The starting design was an 83-residue helical minibinder against a YdhG-like domain-containing protein from Bacillota.

Target: MEGNKQVFRSIDEYILQFSPAVQEKLNGLRKLIKESAPDAEEKISWQMPTFVFHGNLVHFAAHKKHIGFYPGASGIDAFKDKLSQYKGSKGAVQFPLDEPLPDELIKEIVRFRVAENKTEAEKKLKKKK

Starting binder: SIYLEKLEKLDNQLDIAIEEHKKVKNKKEAKKLRDTGRKIFIELLKVMEKVKKDKKLDEIADDIRDLFPEIINAIEDEFGLSE

Co-folded model of the target and the binder:
């Protein structure tokens, strides 16, 4: 437990700290997000991989036995029935590392969040006019 | 245990920070909330490292960590702040 924590400058750097098996799963999740949000940019926010498209889109983080996926409260709520098999909370869902990622569900959630952020950005632009 | 108490304190501090976010009206107040949230987050990471071999405490710490993205999004999206 060090005083200053390592600061990751990129998702690449974040992923490298883990075992090869975890890296493969994290890179898989990253790929699913990029495919579903091709115009999103990558960053690190609060030591977590983050995708940005007209604001924060999704975050994810690895833990000992799961990946935390954070599409926000609206993403969780919109897909709550399909997410019911996973442990989660208002804005978070946990995908066990010892199970395959639900690829199609993740793509659906990310596309929903892309559309939501785009709509909200368009509303803000209209209000300025 | 002492770590359970620490985790309960962090959870309570985070609940307070989430409620205070709802009352933030300007960028200056948002910066204070961000600073408070970062302090809570750093302490959580320290506790998580110490409890990582205790299955029960590790799960409690994970549940607390899962609450941070809500605050992060509110701070960064609503008020235009970045880390």

All structures and binding effects here were computed, not measured. The binder lay mainly along its third helix, with D58 and D62 against target H63, D66 and P69 against target Y70, and N73, E76 and D77 hydrogen bonding to target N56. Target W46, a loop tryptophan, rested against R38 and F41 from the binder's second helix and F68, I72 and I75 from its third.

With N73T/I75L, predicted binding was much weaker. N73 had hydrogen bonded to target N56 and H59, whereas threonine only grazed target G72, perhaps because its polar group has less reach. Leucine also lost I75's contact with target W46, so either edit could have been responsible.

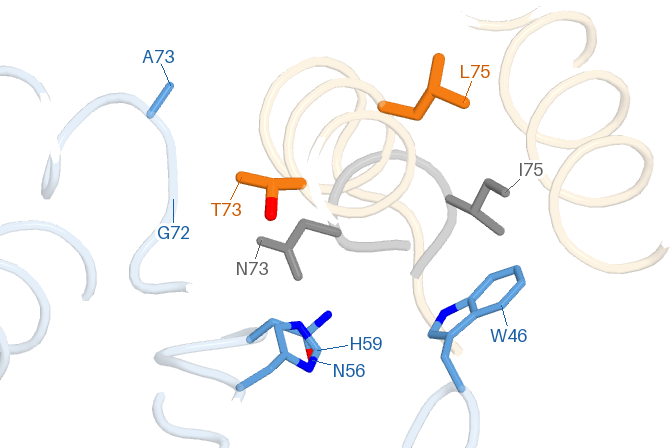
N73T/I75L near target W46, N56 and H59, with old side chains gray, new ones orange and target residues blue. Here and below, any dashes link polar atoms that lie close in one sampled model; some don't hold up in repeat predictions, and the text doesn't count them.

D63E/E76D was computed to be strongly unfavorable. E63 kept the salt bridge to target K87, but D76 lost E76's salt bridge to target K43 and hydrogen bonds to target S45 and N56. Aspartate retains the charge but may have been too short.

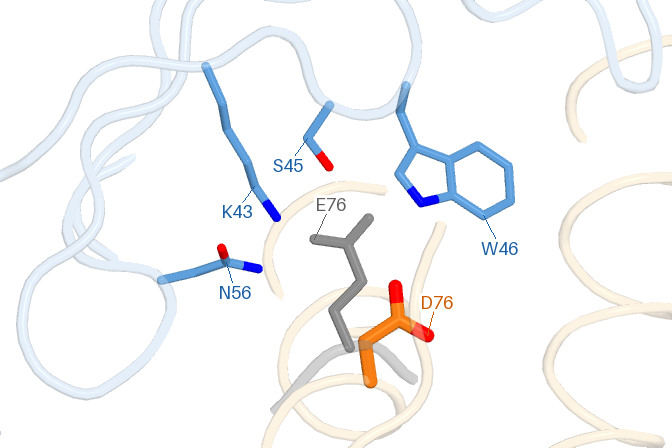
E76D beside target K43, S45, W46 and N56.

P69Y made predicted binding much stronger and became the running best. Proline had touched target M48 and Y70. Tyrosine kept those contacts, extended to target W46, A61 and H63, and hydrogen bonded to the W46 backbone. Replacing a proline may also have relieved strain in the third helix. The pose shifted, and binder D63 lost its salt bridge to target K87.

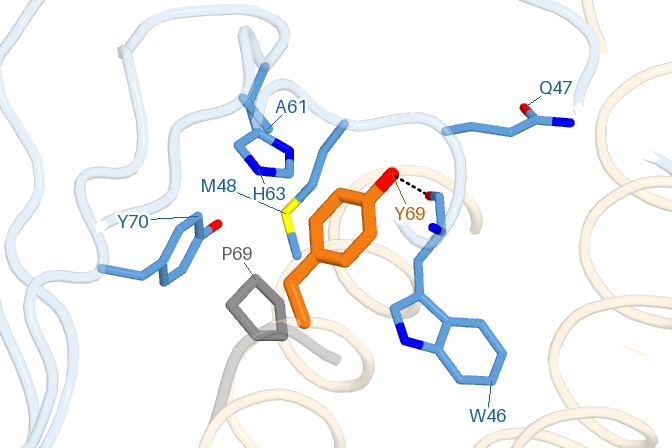
P69Y among target W46, M48, H63 and Y70, with the old binder overlaid on the new pose.

S82E left computed binding about level and was set aside. This serine in the binder's terminal loop had only brushed target K43, and glutamate found no lasting partner.

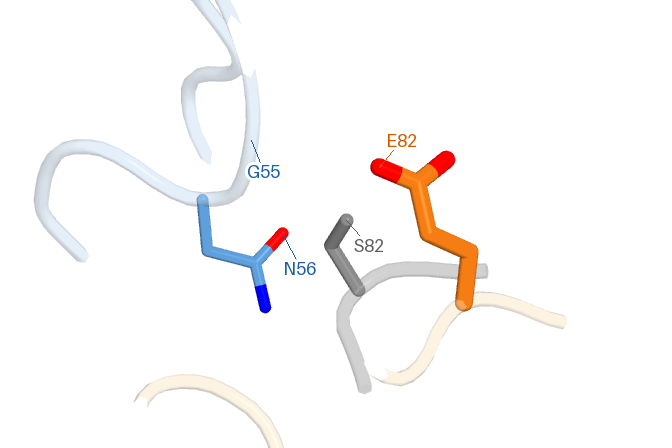
S82E near target G55 and N56.

Computed binding went up with N73L/S82E, and both edits were carried forward. In the shifted pose, N73 had simply leaned on target H59, while leucine also reached target M48 and Y70. Since S82E alone had been neutral, the likely source of the gain was a nonpolar side chain fitting against that methionine and the neighboring rings.

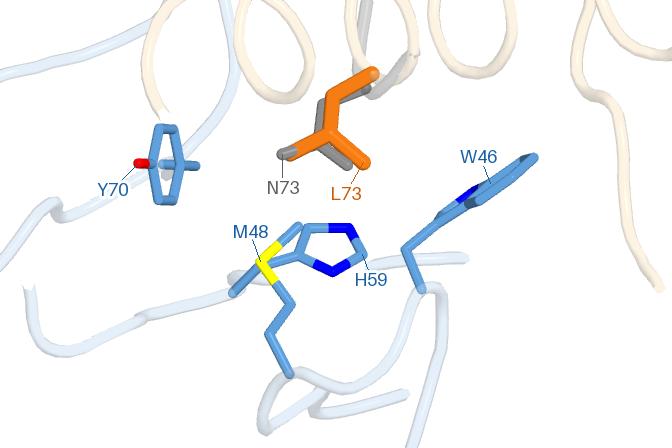
N73L beside target M48, H59 and Y70.

Predicted binding was weaker for I42V/Y69W/I72F. Tryptophan kept the same partners as Y69, but valine lost I42's contact with target M1, and phenylalanine only skimmed target W46, where I72 had packed. Binder D62 also let go of target K64. No single edit could be blamed.

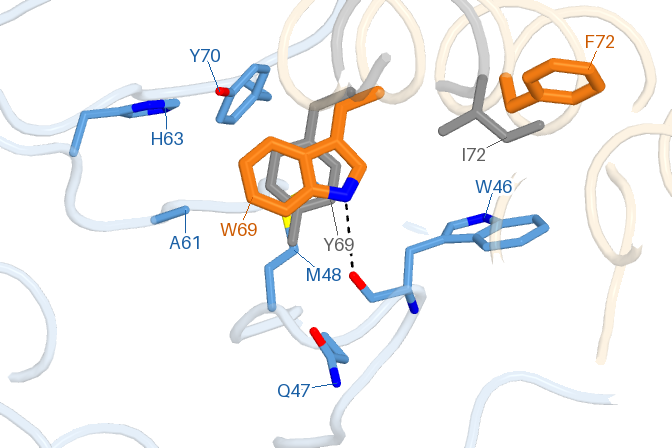
Y69W/I72F near target W46, M48, H63 and Y70.

L45Y/D66N/F68M was computed to be unfavorable. Y45, on the second helix, settled against target Q47, but methionine lost F68's packing with target W46. The neutral N66 kept D66's hydrogen bond to target H66 while losing those to target H63, Y70 and Q94.

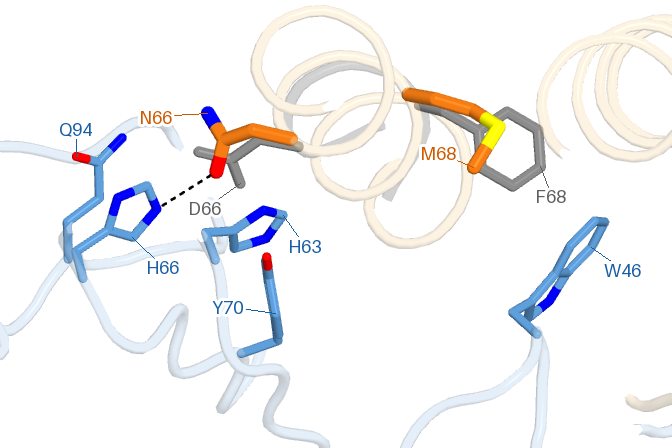
D66N/F68M near target W46, H63, H66, Y70 and Q94.

Computed binding went down sharply with D58E/F68W/Y69M. E58 preserved the salt bridge to target K64, so the damage more plausibly lay around target W46. W68 lost F68's contact with that residue, and M69 gave up both the packing and the backbone hydrogen bond there, retaining only target M48 and Y70.

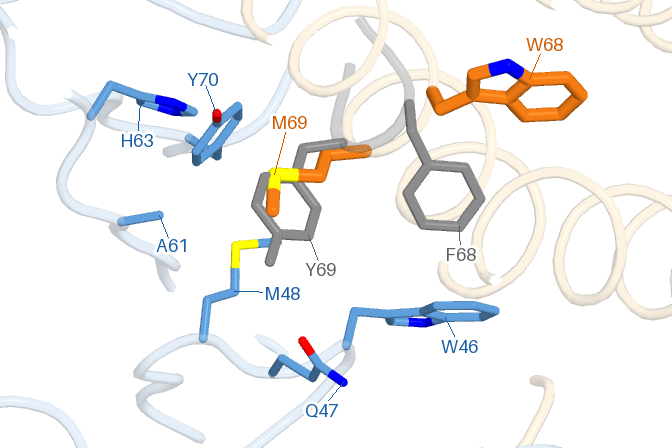
F68W/Y69M near target W46, M48 and Y70.

I72Y alone made predicted binding weaker. Isoleucine had packed against target W46, which tyrosine hardly touched. Phenylalanine had behaved similarly, suggesting that a compact aliphatic side chain fitted beside the tryptophan better than an aromatic ring.

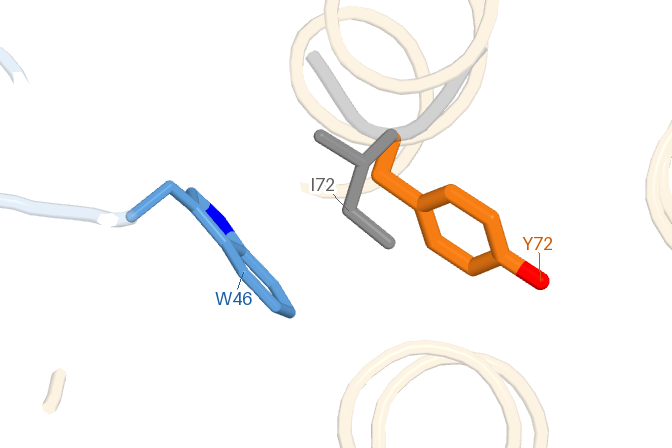
I72Y beside target W46.

For D62Y/E76W, computed binding went down. Y62 still lay against target H63 and K64, but without aspartate's hydrogen bonds. W76 spread over target S45, W46, N56 and H59 while losing E76's hydrogen bond to W46, and binder D66 stopped bonding to target Y70 and Q94. Broader packing apparently did not make up for the polar losses.

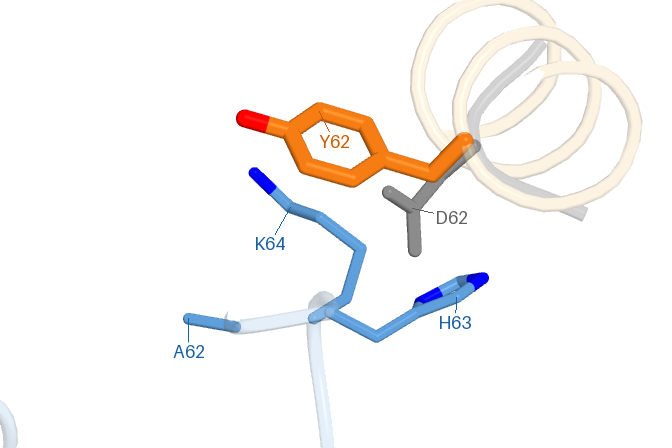
D62Y beside target A62, H63 and K64.

R38Y/E76Y was computed to be unfavorable. Both tyrosines preserved the earlier interactions with target W46, and Y38 added packing against target G3 and N4. The contacts did not explain this result.

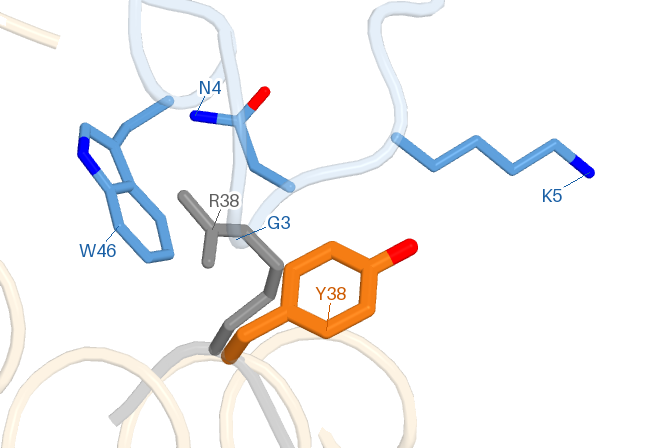
R38Y near target G3, N4 and W46.

Predicted binding was essentially unchanged by L45I/L73M, which was not kept. I45 made closer contact with target Q47, and methionine covered target M48, H59 and Y70 as leucine had. That patch seemed to accept either nonpolar side chain.

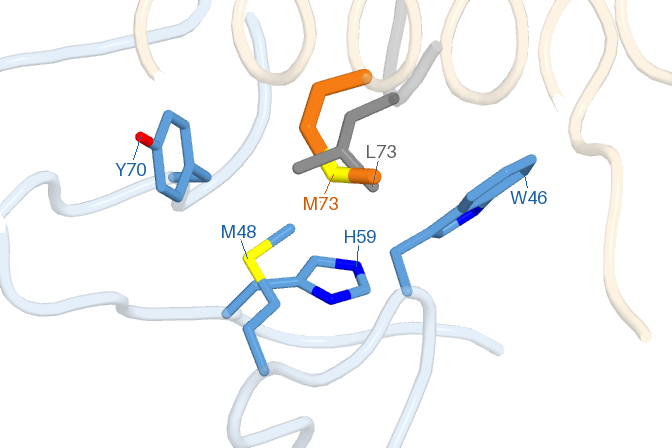
L73M beside target M48, H59 and Y70.

With D66G/L73S, predicted binding was weaker. Glycine removed D66's hydrogen bonds to target H63, H66, Y70 and Q94, and it generally destabilizes helices. Serine lost leucine's contact with target M48 and scarcely reached target H59 and Y70. Both edits may have contributed.

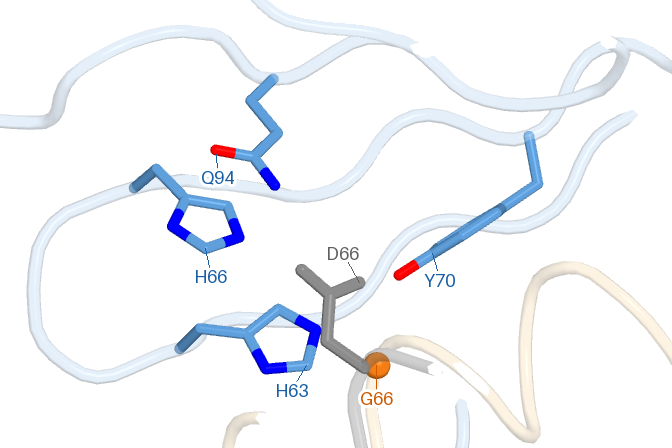
D66G near target H63, H66, Y70 and Q94.

E59A/D66E/Y69S was computed to be favorable and became the running best. Alanine removed only a glancing contact with target K65. E66 lay against target H63 and H66 and kept the hydrogen bonds to target H66 and Q94. Serine retained just target M48 and Y70, but binder R65 now supplied the hydrogen bond to the target W46 backbone that Y69 had made. That handover may have offset the loss of the ring, though no edit's contribution was isolated.

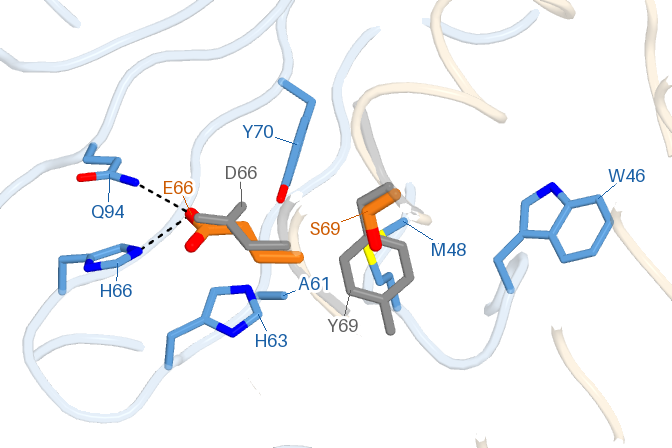
D66E/Y69S among target W46, M48, H63, H66, Y70 and Q94.

D62Q/L73S/D77Q sent computed binding far down. The complex could not be modelled reliably, so the new contacts were unknown. The edits replaced D62, which had held target H63 and K64, L73, which had covered the patch around target M48, and D77, which had bonded to the target A73 backbone.

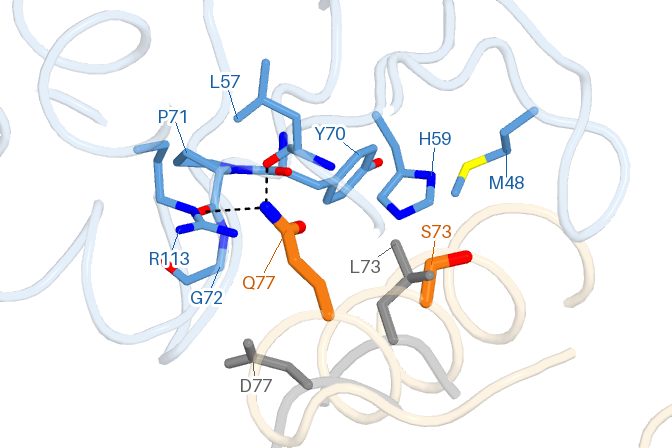
L73S/D77Q with target M48, H59, Y70 and G72.

E83S was computed to be roughly neutral and was not retained. The binder's terminal glutamate had loosely skirted target K43 through W46, whereas serine hydrogen bonded to target N56 and H59. Bonds from a presumably mobile chain end may have been worth little.

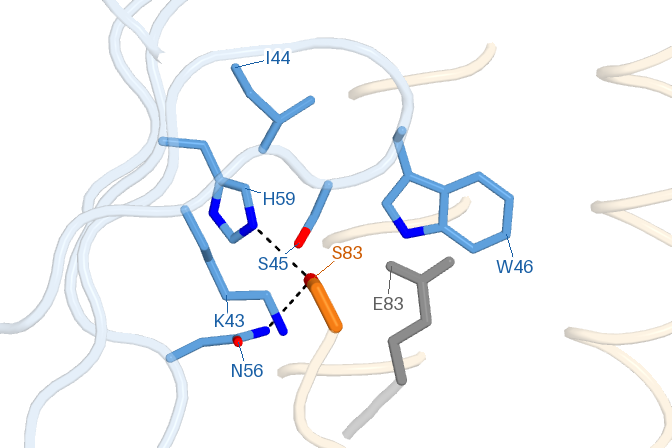
E83S near target K43, W46, N56 and H59.

Computed binding held steady with E49Q/E83M, leaving the running best in place. E49, on the second helix, had lacked a stable partner, and glutamine merely brushed target N4 and Q6. M83 was similarly peripheral, just grazing target K43.

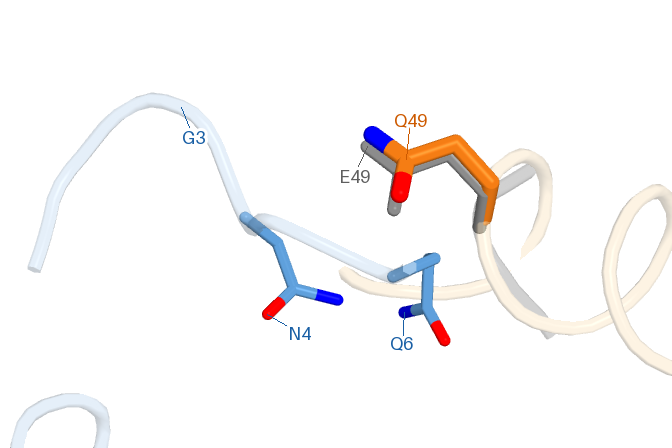
E49Q near target G3, N4 and Q6.

Predicted binding was much weaker with E66D/E76V/E82S. D66 bonded to target H66 and Y70 instead of H66 and Q94, valine kept E76's packing against target W46 but lost its hydrogen bond, and S82 stayed marginal. The pose shifted, taking binder R34 and R38 off target W46 and binder F41 off target Q47. D66 and S82 had both appeared in earlier running bests, which cast suspicion on E76V, although D66 might behave differently beside S69.

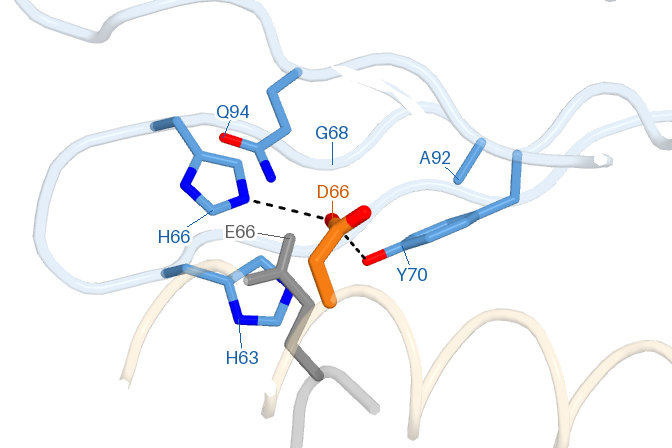
E66D near target H63, H66, Y70 and Q94.

The best design overall therefore carried E59A/D66E/P69S/N73L/S82E relative to the start, with much stronger predicted binding and a confidently modelled interface.

Final binder: SIYLEKLEKLDNQLDIAIEEHKKVKNKKEAKKLRDTGRKIFIELLKVMEKVKKDKKLDAIADDIRELFSEIILAIEDEFGLEE

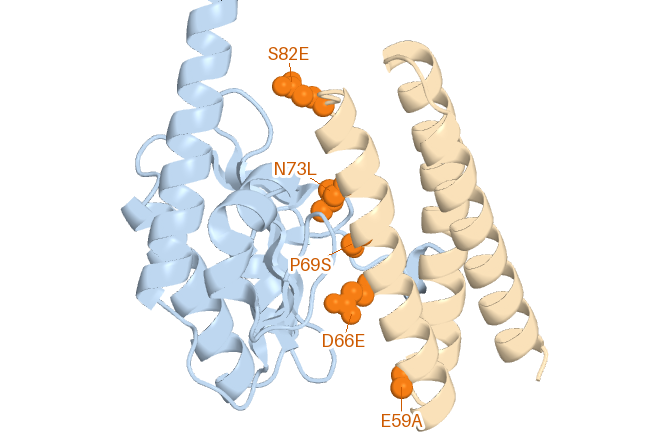
The whole final complex, with the target pale blue, the binder pale orange and side chains that differ from the start as orange spheres.

The predictions favored a binder that surrounded target W46 with R34, R38, F41, F68, I72 and E76. They also favored leucine or methionine at binder position 73, against target M48, H59 and Y70. Along the same helix, acidic side chains at binder positions 58, 62 and 66 suited target H63, K64, H66 and Q94. Binder position 69 did much better with tyrosine than proline, and serine served alongside A59 and E66, with R65 bonding to the target W46 backbone.

The predictions argued against aromatic rings at binder position 72. Less certainly, because the edits came in combinations, they disfavored small polar residues at binder position 73, loss of the acid at 62 or 66, and replacement of F68 or E76. Single edits at the binder's tail, positions 82 and 83, made little computed difference.